The surface this nanobody covers on a bacterial ester cyclase has three parts: one face of a helix, the loop leading into it, and a separate loop bearing a methionine. Much of it is hydrophobic, with backbone groups available for hydrogen bonds.

Target sequence: MNIERLKQKMVEFETAINHANEALMQQLVDSQAPFYTPIATEPLYGAAGFLAVVHFLRSGFADVHWKLEEAVAEGNTVAVRWTCSGTHSGEFMGIPPTGKRFSICTMNFYRFNDQEQIVSDTAAEGMIGILRAIGAVS

Starting nanobody: QLQLVESGGGLVQAGGSMRLSCAASRNANGLWRGWHRQAPGKQRELVAKIFFTVTTYADSVKGRFTISRDNTKNTVYLQMNSLKVEDTAVYYCAAEIPILGREYWGQGTQVTVSS

This is the structural model for those sequences.
């Protein structure tokens, strides 16, 4: 598998998520692949799964943006570091808009099939995962 | 405060069709929207829910019921076809904050399917 082509796929993916581009996302993601997302306990499938998360964030952060900071590839896997940022401009998870900005680092491992489509997305959970597990946050 | 208002319930013959509507008092497009039902003597159960284009259905209604949304009206619909007597219940419109699970409920509308 050509790792430079896979890194280029992540540049296309950056465009797809920043524009909520369904047609492009459908080309980039295996339609049958299950993805585990923060919006549901059951997996969501294919491009619709990714776009549901994008639209969820846009509902509270109209200017949400992902910047691809770096990508490291081996075999059929690309690890990506993102900067995700936005302004709290709409109600989000029951919280009225505060006007505050966030800018956070996020990290994902993407695995590809033989057609160079994403079949797996593993996200870092970070400290919030620990705090949630012990009941320190809901 | 988010308010949900159901409409469209009533009496229908088995094999018939009915459409329920649920209007939200303000933009609720970032929430799960859906329908639950409670038959006499039974626990309330999920019927269908929708988040943007993602839909989920109870097994007992798959292929017969369709959930849809009109974002411009903050309204969610439940199209119920091939109705059975066992579909008789009070149907409740619901909205749920993702992750947190906080729920908002309508008052309920009676659907009665006669044989």
């Amino acid at each position: 598998m050509n790792i430079e082509r896979l890194k280029q796929k992540m540049v296309e993916f950056e465009t797809a998520i920043n524009h909520a581009n369904e047609a492009l996302m459908q080309q980039l993601v295996d339609s049958q692949a299950p993805f585990y997302t923060p919006i549901a306990t059951e997996p969501l499938y294919g491009a619709a799964g990714f776009l549901a998360v994008v639209h969820f964030l846009r509902s509270g952060f109209a200017d949400v943006h992902w910047k691809l900071e770096e990508a490291v590839a081996e075999g059929n896997t690309v690890a990506v570091r993102w900067t995700c940022s936005g302004t709290h401009s709409g109600e989000f998870m029951g919280i009225p808009p505060t006007g505050k900005r966030f800018s956070i680092c996020t990290m994902n491992f993407y695995r590809f099939n033989d057609q160079e489509q994403i079949v797996s997305d593993t996200a870092a959970e970070g400290m919030i995962g620990i705090l949630r597990a012990i009941g320190a946050v809901s | 405060q988010l308010q949900l208002v159901e409409s469209g319930g009533g009496l229908v013959q088995a094999g018939g069709s009915m459409r329920l509507s649920c209007a939200a008092s303000r933009n609720a497009n970032g929430l799960w929207r859906g329908w639950h039902r409670q038959a006499p003597g039974k626990q309330r159960e999920l019927v269908a829910k929708i988040f943007f284009t993602v839909t989920t259905y109870a097994d007992s209604v798959k292929g017969r019921f369709t959930i849809s949304r009109d974002n411009t009206k903050n309204t969610v619909y439940l199209q119920m076809n091939s109705l059975k007597v066992e579909d008789t219940a009070v149907y409740y419109c619901a909205a749920e904050i993702p992750i947190l699970g906080r729920e908002y409920w309508g008052q309920g509308t009676q659907v009665t399917v006669s044989s």

Every structure and outcome here comes from computer prediction, with nothing measured in a lab. Residues are numbered sequentially along each chain, not by an antibody scheme. Each variant is built on the incumbent, the best design so far.

## Variant 1: L31D

Problem: Binder Leu31, in CDR1, has no steady contact with the target. L31D: keep or toss, binding-wise?

Solution: Keep; predicted binding improves, and this becomes the incumbent. Asp31 makes no steady contact either. Elsewhere, binder Phe52 gains target Ala52 and Ser59, binder Thr53 gains a hydrogen bond to the target's Ala48 backbone, and binder Pro98 loses target Ile39 and Phe56. The benefit may be indirect, through a shift in how the loops sit.

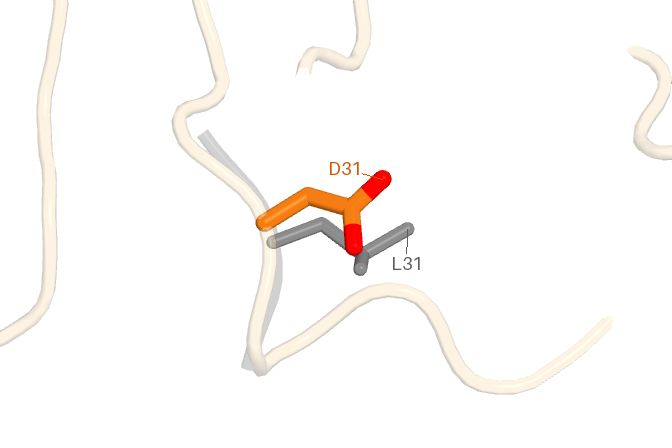
L31D, with the old side chain gray and the new one orange; target residues, blue in close-ups, are too distant to appear here. Only one of the repeated predictions is pictured each time, with dashes for its possible hydrogen bonds; only those that persist from model to model count as bonds in the text.

## Variant 2: T53G

Problem: Binder Thr53, in CDR2, rests against target Ala48 and hydrogen-bonds to the helix backbone at Ala48 and Ala52. Does T53G impair binding?

Solution: Yes, predicted binding is severely impaired. No reliable bound arrangement emerges. Glycine has no hydroxyl and makes the loop more flexible, either of which could be responsible.

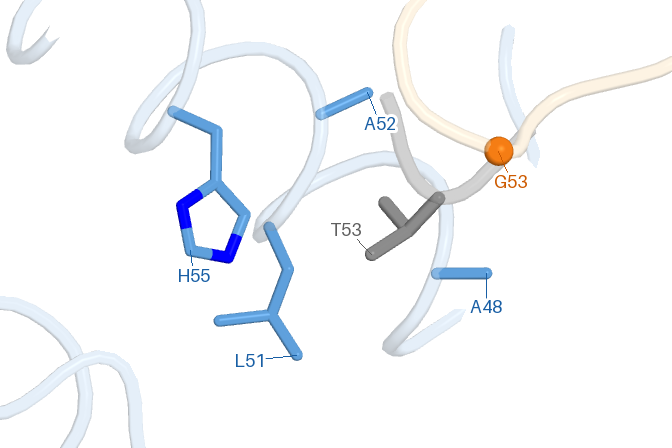
T53G beside target Ala48, Leu51, Ala52 and His55.

## Variant 3: T53W

Problem: Tryptophan replaces the same binder threonine, with its hydrogen bonds to target Ala48 and Ala52. How does T53W look for binding?

Solution: Poor; modelled binding deteriorates sharply. The nanobody cannot be placed with confidence. A bulky indole probably cannot fit where threonine approaches the helix backbone.

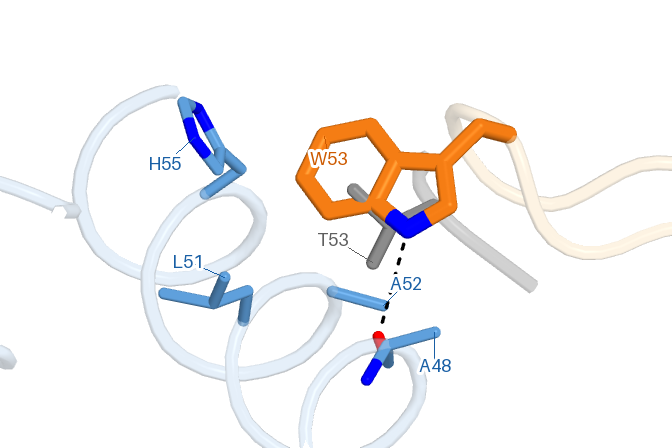
T53W with target Ala48, Leu51, Ala52 and His55.

## Variant 4: G30P

Problem: Binder Gly30, in CDR1, only grazes target Phe56 and Ser59. What happens to binding in the G30P variant?

Solution: It is predicted to fall steeply, and no convincing complex forms. Proline restricts the backbone, so it may forbid a loop shape that glycine allows.

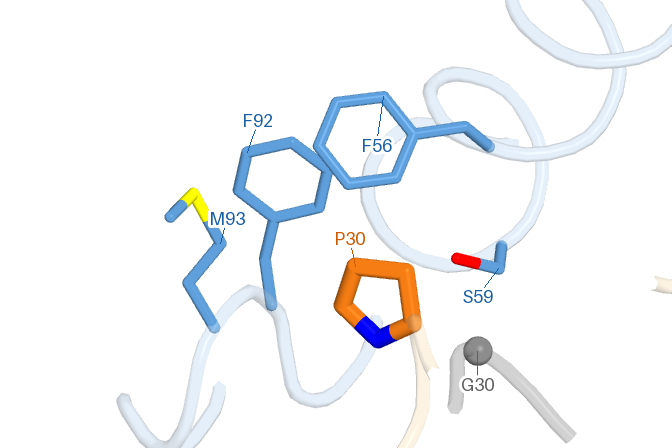
G30P near target Phe56, Ser59, Phe92 and Met93.

## Variant 5: T53I

Problem: Isoleucine is branched like binder Thr53, which hydrogen-bonds to target Ala48 and Ala52. Evaluate T53I: better binder, worse binder, or equivalent?

Solution: A far worse binder, by prediction, with no dependable placement. Branching alone is evidently insufficient. Together with the glycine and tryptophan results, this suggests the site suits a compact polar side chain.

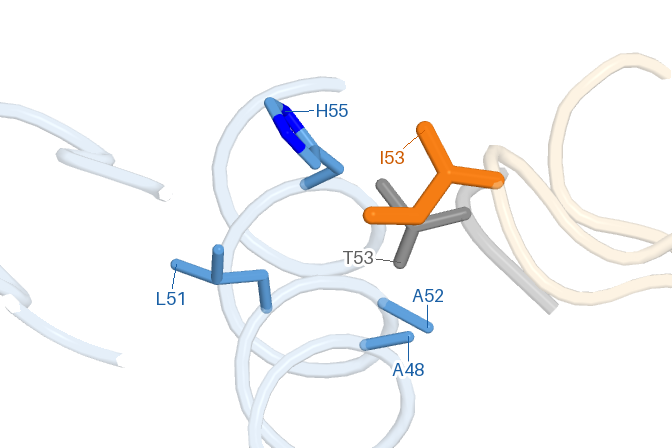
T53I next to target Ala48, Leu51, Ala52 and His55.

## Variant 6: F51Y

Problem: Binder Phe51, in CDR2, nestles against target Ile39, Ala52 and Phe56. F51Y: keep or toss?

Solution: Toss; computed binding worsens greatly, and the docking becomes uncertain. Tyrosine adds only a hydroxyl, but this hydrophobic patch probably offers it neither room nor a hydrogen-bond partner.

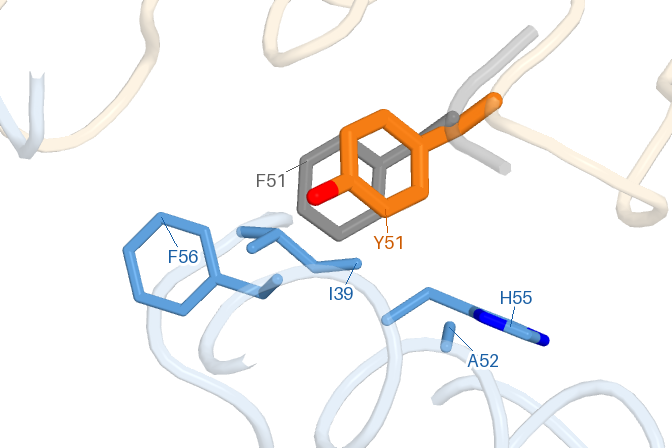
F51Y among target Ile39, Ala52, His55 and Phe56.

## Variant 7: I97L

Problem: Binder Ile97, in CDR3, lies against target Met93. Does I97L impair binding?

Solution: No, it improves predicted binding and joins L31D in the incumbent. Leu97 also touches Met93, so the contacts do not explain the gain. Moving the branch one carbon outward may give a more comfortable fit.

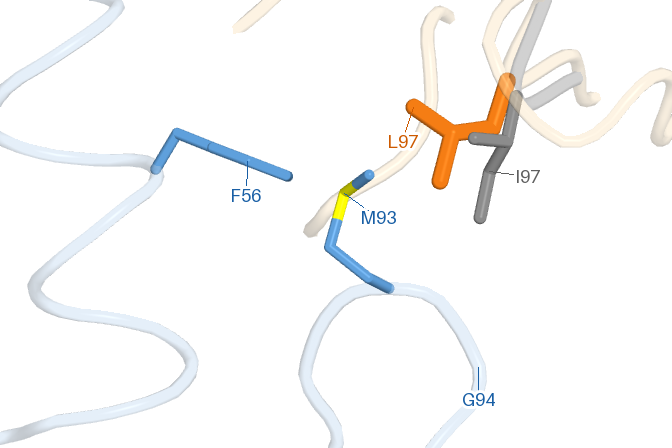
I97L with target Phe56, Met93 and Gly94.

## Variant 8: K49N/F52T/L100Y

Problem: Binder Lys49, in CDR2, forms a salt bridge with target Glu42. Binder Phe52 covers target Ala52, His55, Phe56 and Ser59, while Leu100 in CDR3 meets target Met93. How does K49N/F52T/L100Y look for binding?

Solution: Poor; expected binding deteriorates badly, leaving no trustworthy structure. Losing both a charge pair and an aromatic contact is a plausible cause, but the three mutations cannot be separated here.

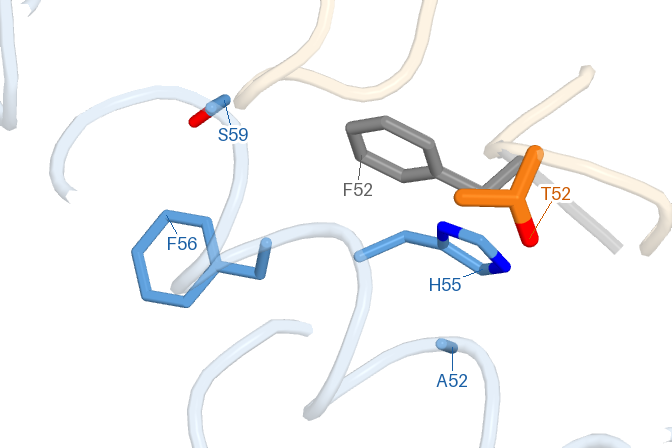
F52T facing target Ala52, His55, Phe56 and Ser59.

## Variant 9: P98G

Problem: Binder Pro98, in CDR3, leans on target Thr41. What happens to binding with P98G?

Solution: It drops a long way in the prediction. Gly98 holds no steady contact, and the salt bridge from binder Arg102 to target Glu91 disappears. Proline may both provide a contact surface and brace the loop.

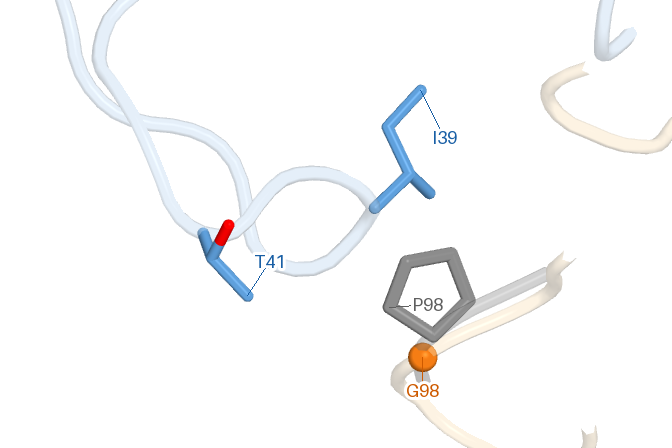
P98G beside target Ile39 and Thr41.

## Variant 10: W32F/T53F/I99L

Problem: Binder Trp32, in CDR1, hydrogen-bonds to the target's Ile39 backbone and touches its Leu44. Binder Thr53 bonds to target Ala48 and Ala52 and contacts Leu51, while Ile99 in CDR3 meets target Pro38 and Met93. Is W32F/T53F/I99L better, worse, or equivalent?

Solution: Much worse, as modelled, with no reliable binding position. Phenylalanine lacks the hydrogen-bond donors of tryptophan and threonine, which may matter, though no single mutation can be blamed.

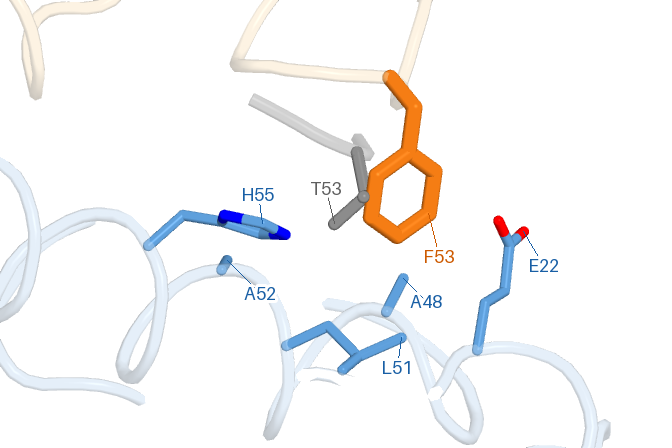
T53F with target Glu22, Ala48, Leu51, Ala52 and His55.

## Variant 11: K49A

Problem: Binder Lys49 pairs its positive charge with target Glu42. K49A: keep or toss, binding-wise?

Solution: Toss; predicted binding worsens. Ala49 is short and uncharged and makes no lasting contact, so the missing salt bridge is the likely cost.

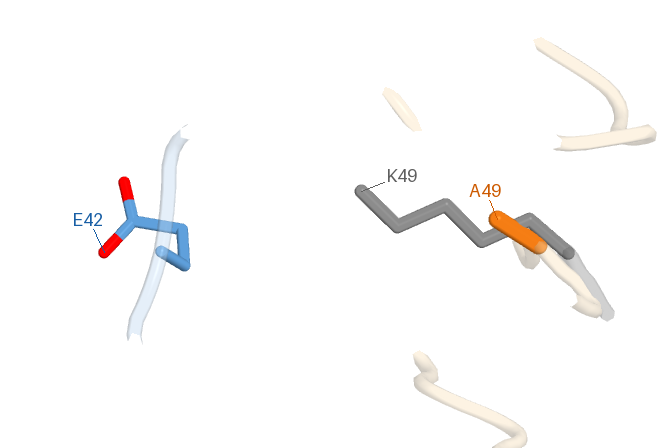
K49A opposite target Glu42.

## Variant 12: V54Y/G101D/E103T

Problem: Binder Val54, in CDR2, touches target Ala48, while Gly101 and Glu103 in CDR3 have no steady target contacts. Does V54Y/G101D/E103T impair binding?

Solution: No, computed binding improves, and all three mutations enter the incumbent. Tyr54 spreads over target Leu44, Ala48 and Gly49 and hydrogen-bonds to the Tyr45 backbone. Binder Asp101 and Thr103 find no steady partners.

Binder Pro98 gains target Ile39, while binder Phe52 loses target Ala52 and binder Thr53 gives up its bond and packing with target Ala48. Tyrosine's longer reach is a plausible explanation, but this variant does not isolate it.

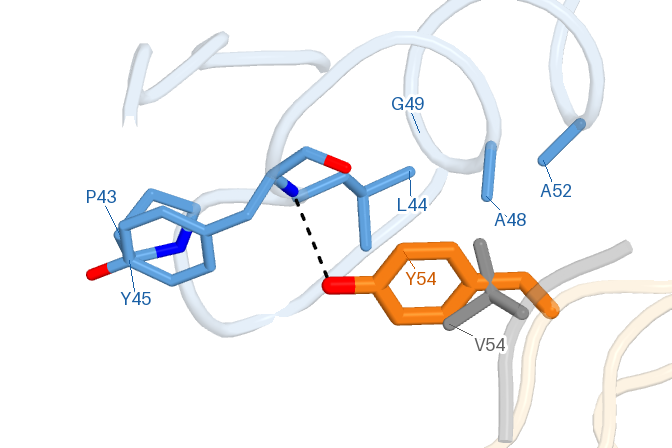
V54Y with target Pro43, Leu44, Tyr45, Ala48, Gly49 and Ala52.

## Variant 13: T53G/Y54V/L97S

Problem: Binder Thr53 now just brushes target His55. Binder Tyr54 engages target Leu44, Tyr45, Ala48 and Gly49, and binder Leu97 reaches target Phe56 and Met93. How does T53G/Y54V/L97S look for binding?

Solution: Poor; predicted binding deteriorates greatly. Gly53 has no steady contact, Val54 keeps only Ala48, and Ser97 scarcely reaches Met93. Binder Trp32, Pro98 and Ile99 lose packing with target Ala40, Thr41 and Pro38, respectively, although binder Phe52 and Pro98 gain helix contacts. Reduced hydrophobic coverage probably contributes, with each mutation's share unknown.

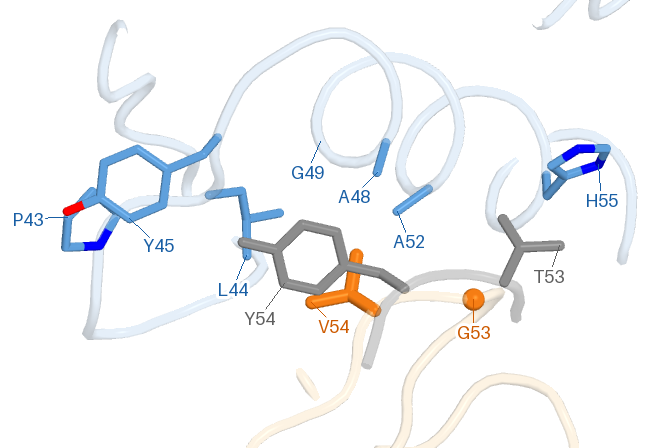
Y54V and T53G near target Leu44, Tyr45, Ala48, Gly49 and His55.

## Variant 14: P98F

Problem: Binder Pro98 now lies along target Ile39, Ala40 and Thr41. What happens to binding in the P98F variant?

Solution: It is expected to go down. Phe98 touches the same three residues, and binder Ile99 even gains target Arg132, so the contacts do not explain the decline. As with glycine, losing proline's backbone constraint may be the cause.

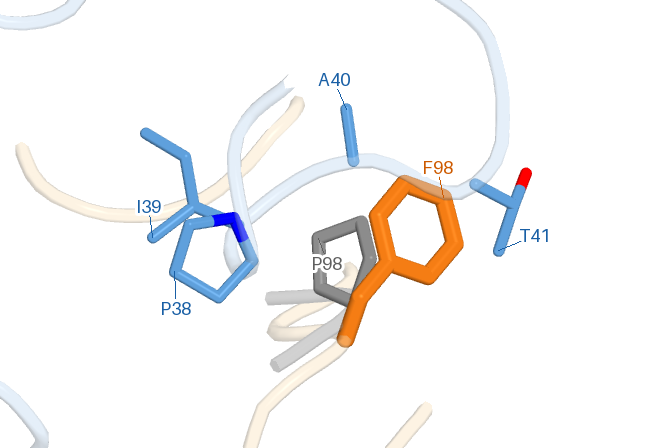
P98F along target Pro38, Ile39, Ala40 and Thr41.

## Variant 15: T53N

Problem: Binder Thr53 makes only glancing contact with target His55. Evaluate T53N: better binder, worse binder, or equivalent?

Solution: About equivalent in the prediction, so the incumbent keeps threonine. Asn53 hydrogen-bonds to the target backbone at Ala48 and Ala52 and touches Leu51 and His55, yet these contacts bring no clear gain. The tolerance fits a preference for compact polar residues, though neighbouring Tyr54 may also have made this position less critical.

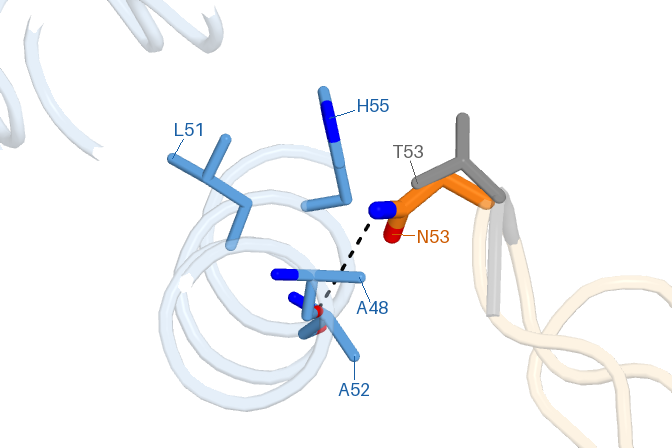
T53N beside target Ala48, Leu51, Ala52 and His55.

## Variant 16: F52I

Problem: Binder Phe52 sits against target His55, Phe56 and Ser59. F52I: keep or toss?

Solution: Toss; modelled binding worsens sharply. Ile52 retains only Phe56. Hydrophobicity alone seems inadequate, probably because a flat ring spans more of the helix.

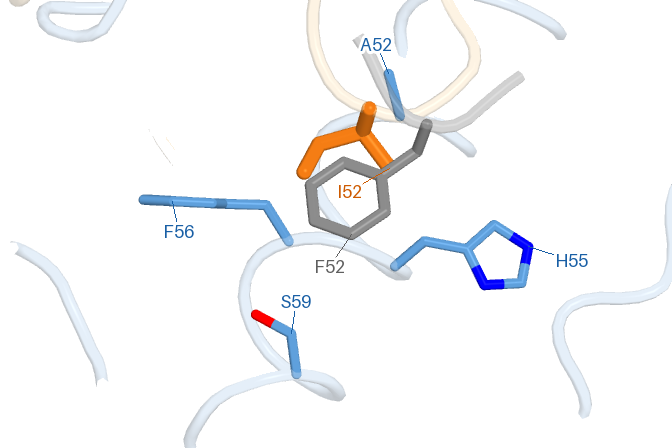
F52I facing target Ala52, His55, Phe56 and Ser59.

## Variant 17: Y54T

Problem: Binder Tyr54 covers target Leu44, Ala48 and Gly49 and bonds to the Tyr45 backbone. Does Y54T impair binding?

Solution: Yes, predicted binding is heavily impaired. Thr54 merely skims Leu44 and Ala48. Threonine also has a hydroxyl, but is presumably too short to deliver it to Tyr45 or replace the ring's packing. This single mutation supports a role for Tyr54 itself.

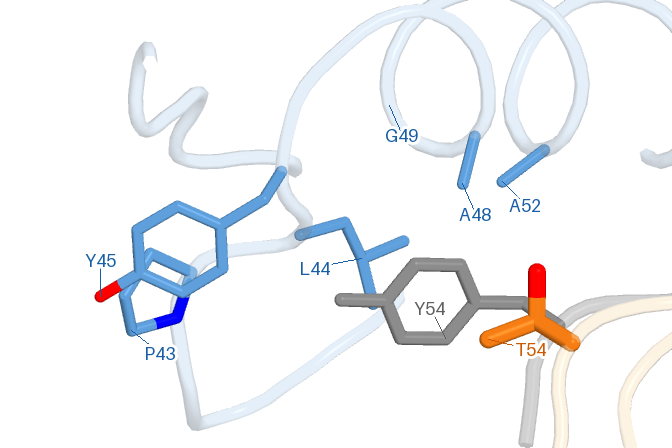
Y54T near target Leu44, Tyr45, Ala48 and Gly49.

## Variant 18: L97I

Problem: Binder Leu97 contacts target Phe56 and Met93. How does L97I look for binding?

Solution: Poor; computed binding deteriorates. Ile97 keeps Met93 but loses Phe56. Leucine is now preferred in two backgrounds, perhaps because its shape better spans the gap between the target's helix and loop.

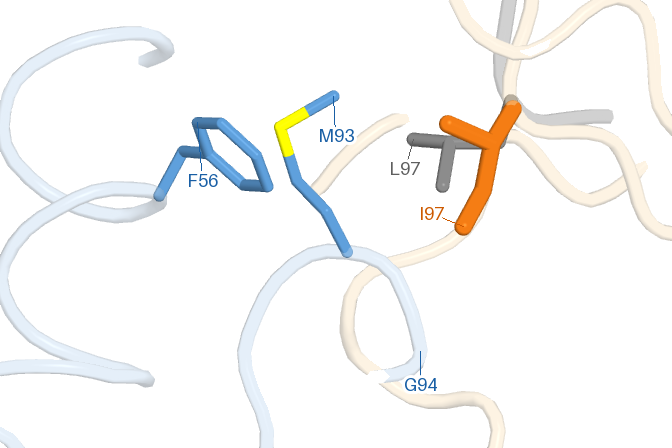
L97I with target Phe56, Met93 and Gly94.

## What this target wants

The best design is variant 12, carrying L31D/V54Y/I97L/G101D/E103T. Its interface is confidently modelled, and it is predicted to bind far better than the starting nanobody.

Final sequence: QLQLVESGGGLVQAGGSMRLSCAASRNANGDWRGWHRQAPGKQRELVAKIFFTYTTYADSVKGRFTISRDNTKNTVYLQMNSLKVEDTAVYYCAAELPILDRTYWGQGTQVTVSS

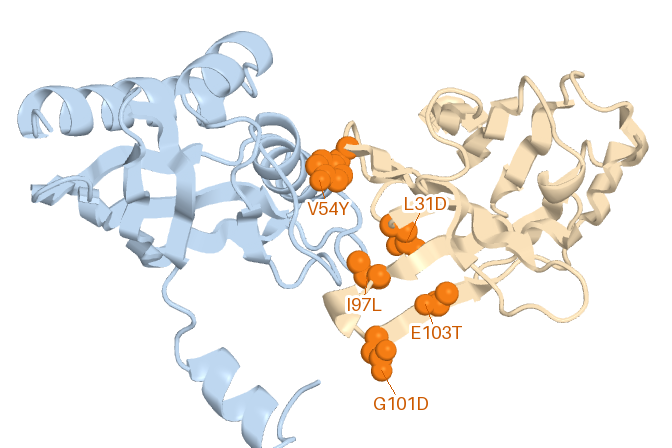
The final complex, with the target pale blue, the binder pale orange and side chains that differ from the start as orange spheres.

The predictions favor three aromatic residues in CDR2. Phe51 occupies the hydrophobic patch at target Ile39, Ala52 and Phe56, and Phe52 spans target His55, Phe56 and Ser59. Tyr54 covers target Leu44, Ala48 and Gly49 while bonding to the Tyr45 backbone. Alongside them, the binder does best with a compact polar residue at position 53 and with Lys49 opposite target Glu42.

In CDR3, the predictions favor Leu97 against target Phe56 and Met93, and a rigid Pro98 along target Ile39 to Thr41. In CDR1, they prefer Gly30 to proline and Asp31 to leucine.

Other modelled contacts are never tested singly. Binder Trp32 bonds to the target's Ile39 backbone, binder Ile99 shares a backbone hydrogen bond with target Pro38, binder Ile99 and Leu100 meet target Met93, and binder Arg26 pairs with target Glu91. The separate value of binder Asp101 and Thr103 is also unknown.

On the binder, the predictions argue against adding a hydroxyl to Phe51, trading the rings at 52 or 54 for short branched side chains, putting glycine or a large hydrophobic residue at 53, removing the charge at 49, or replacing Pro98.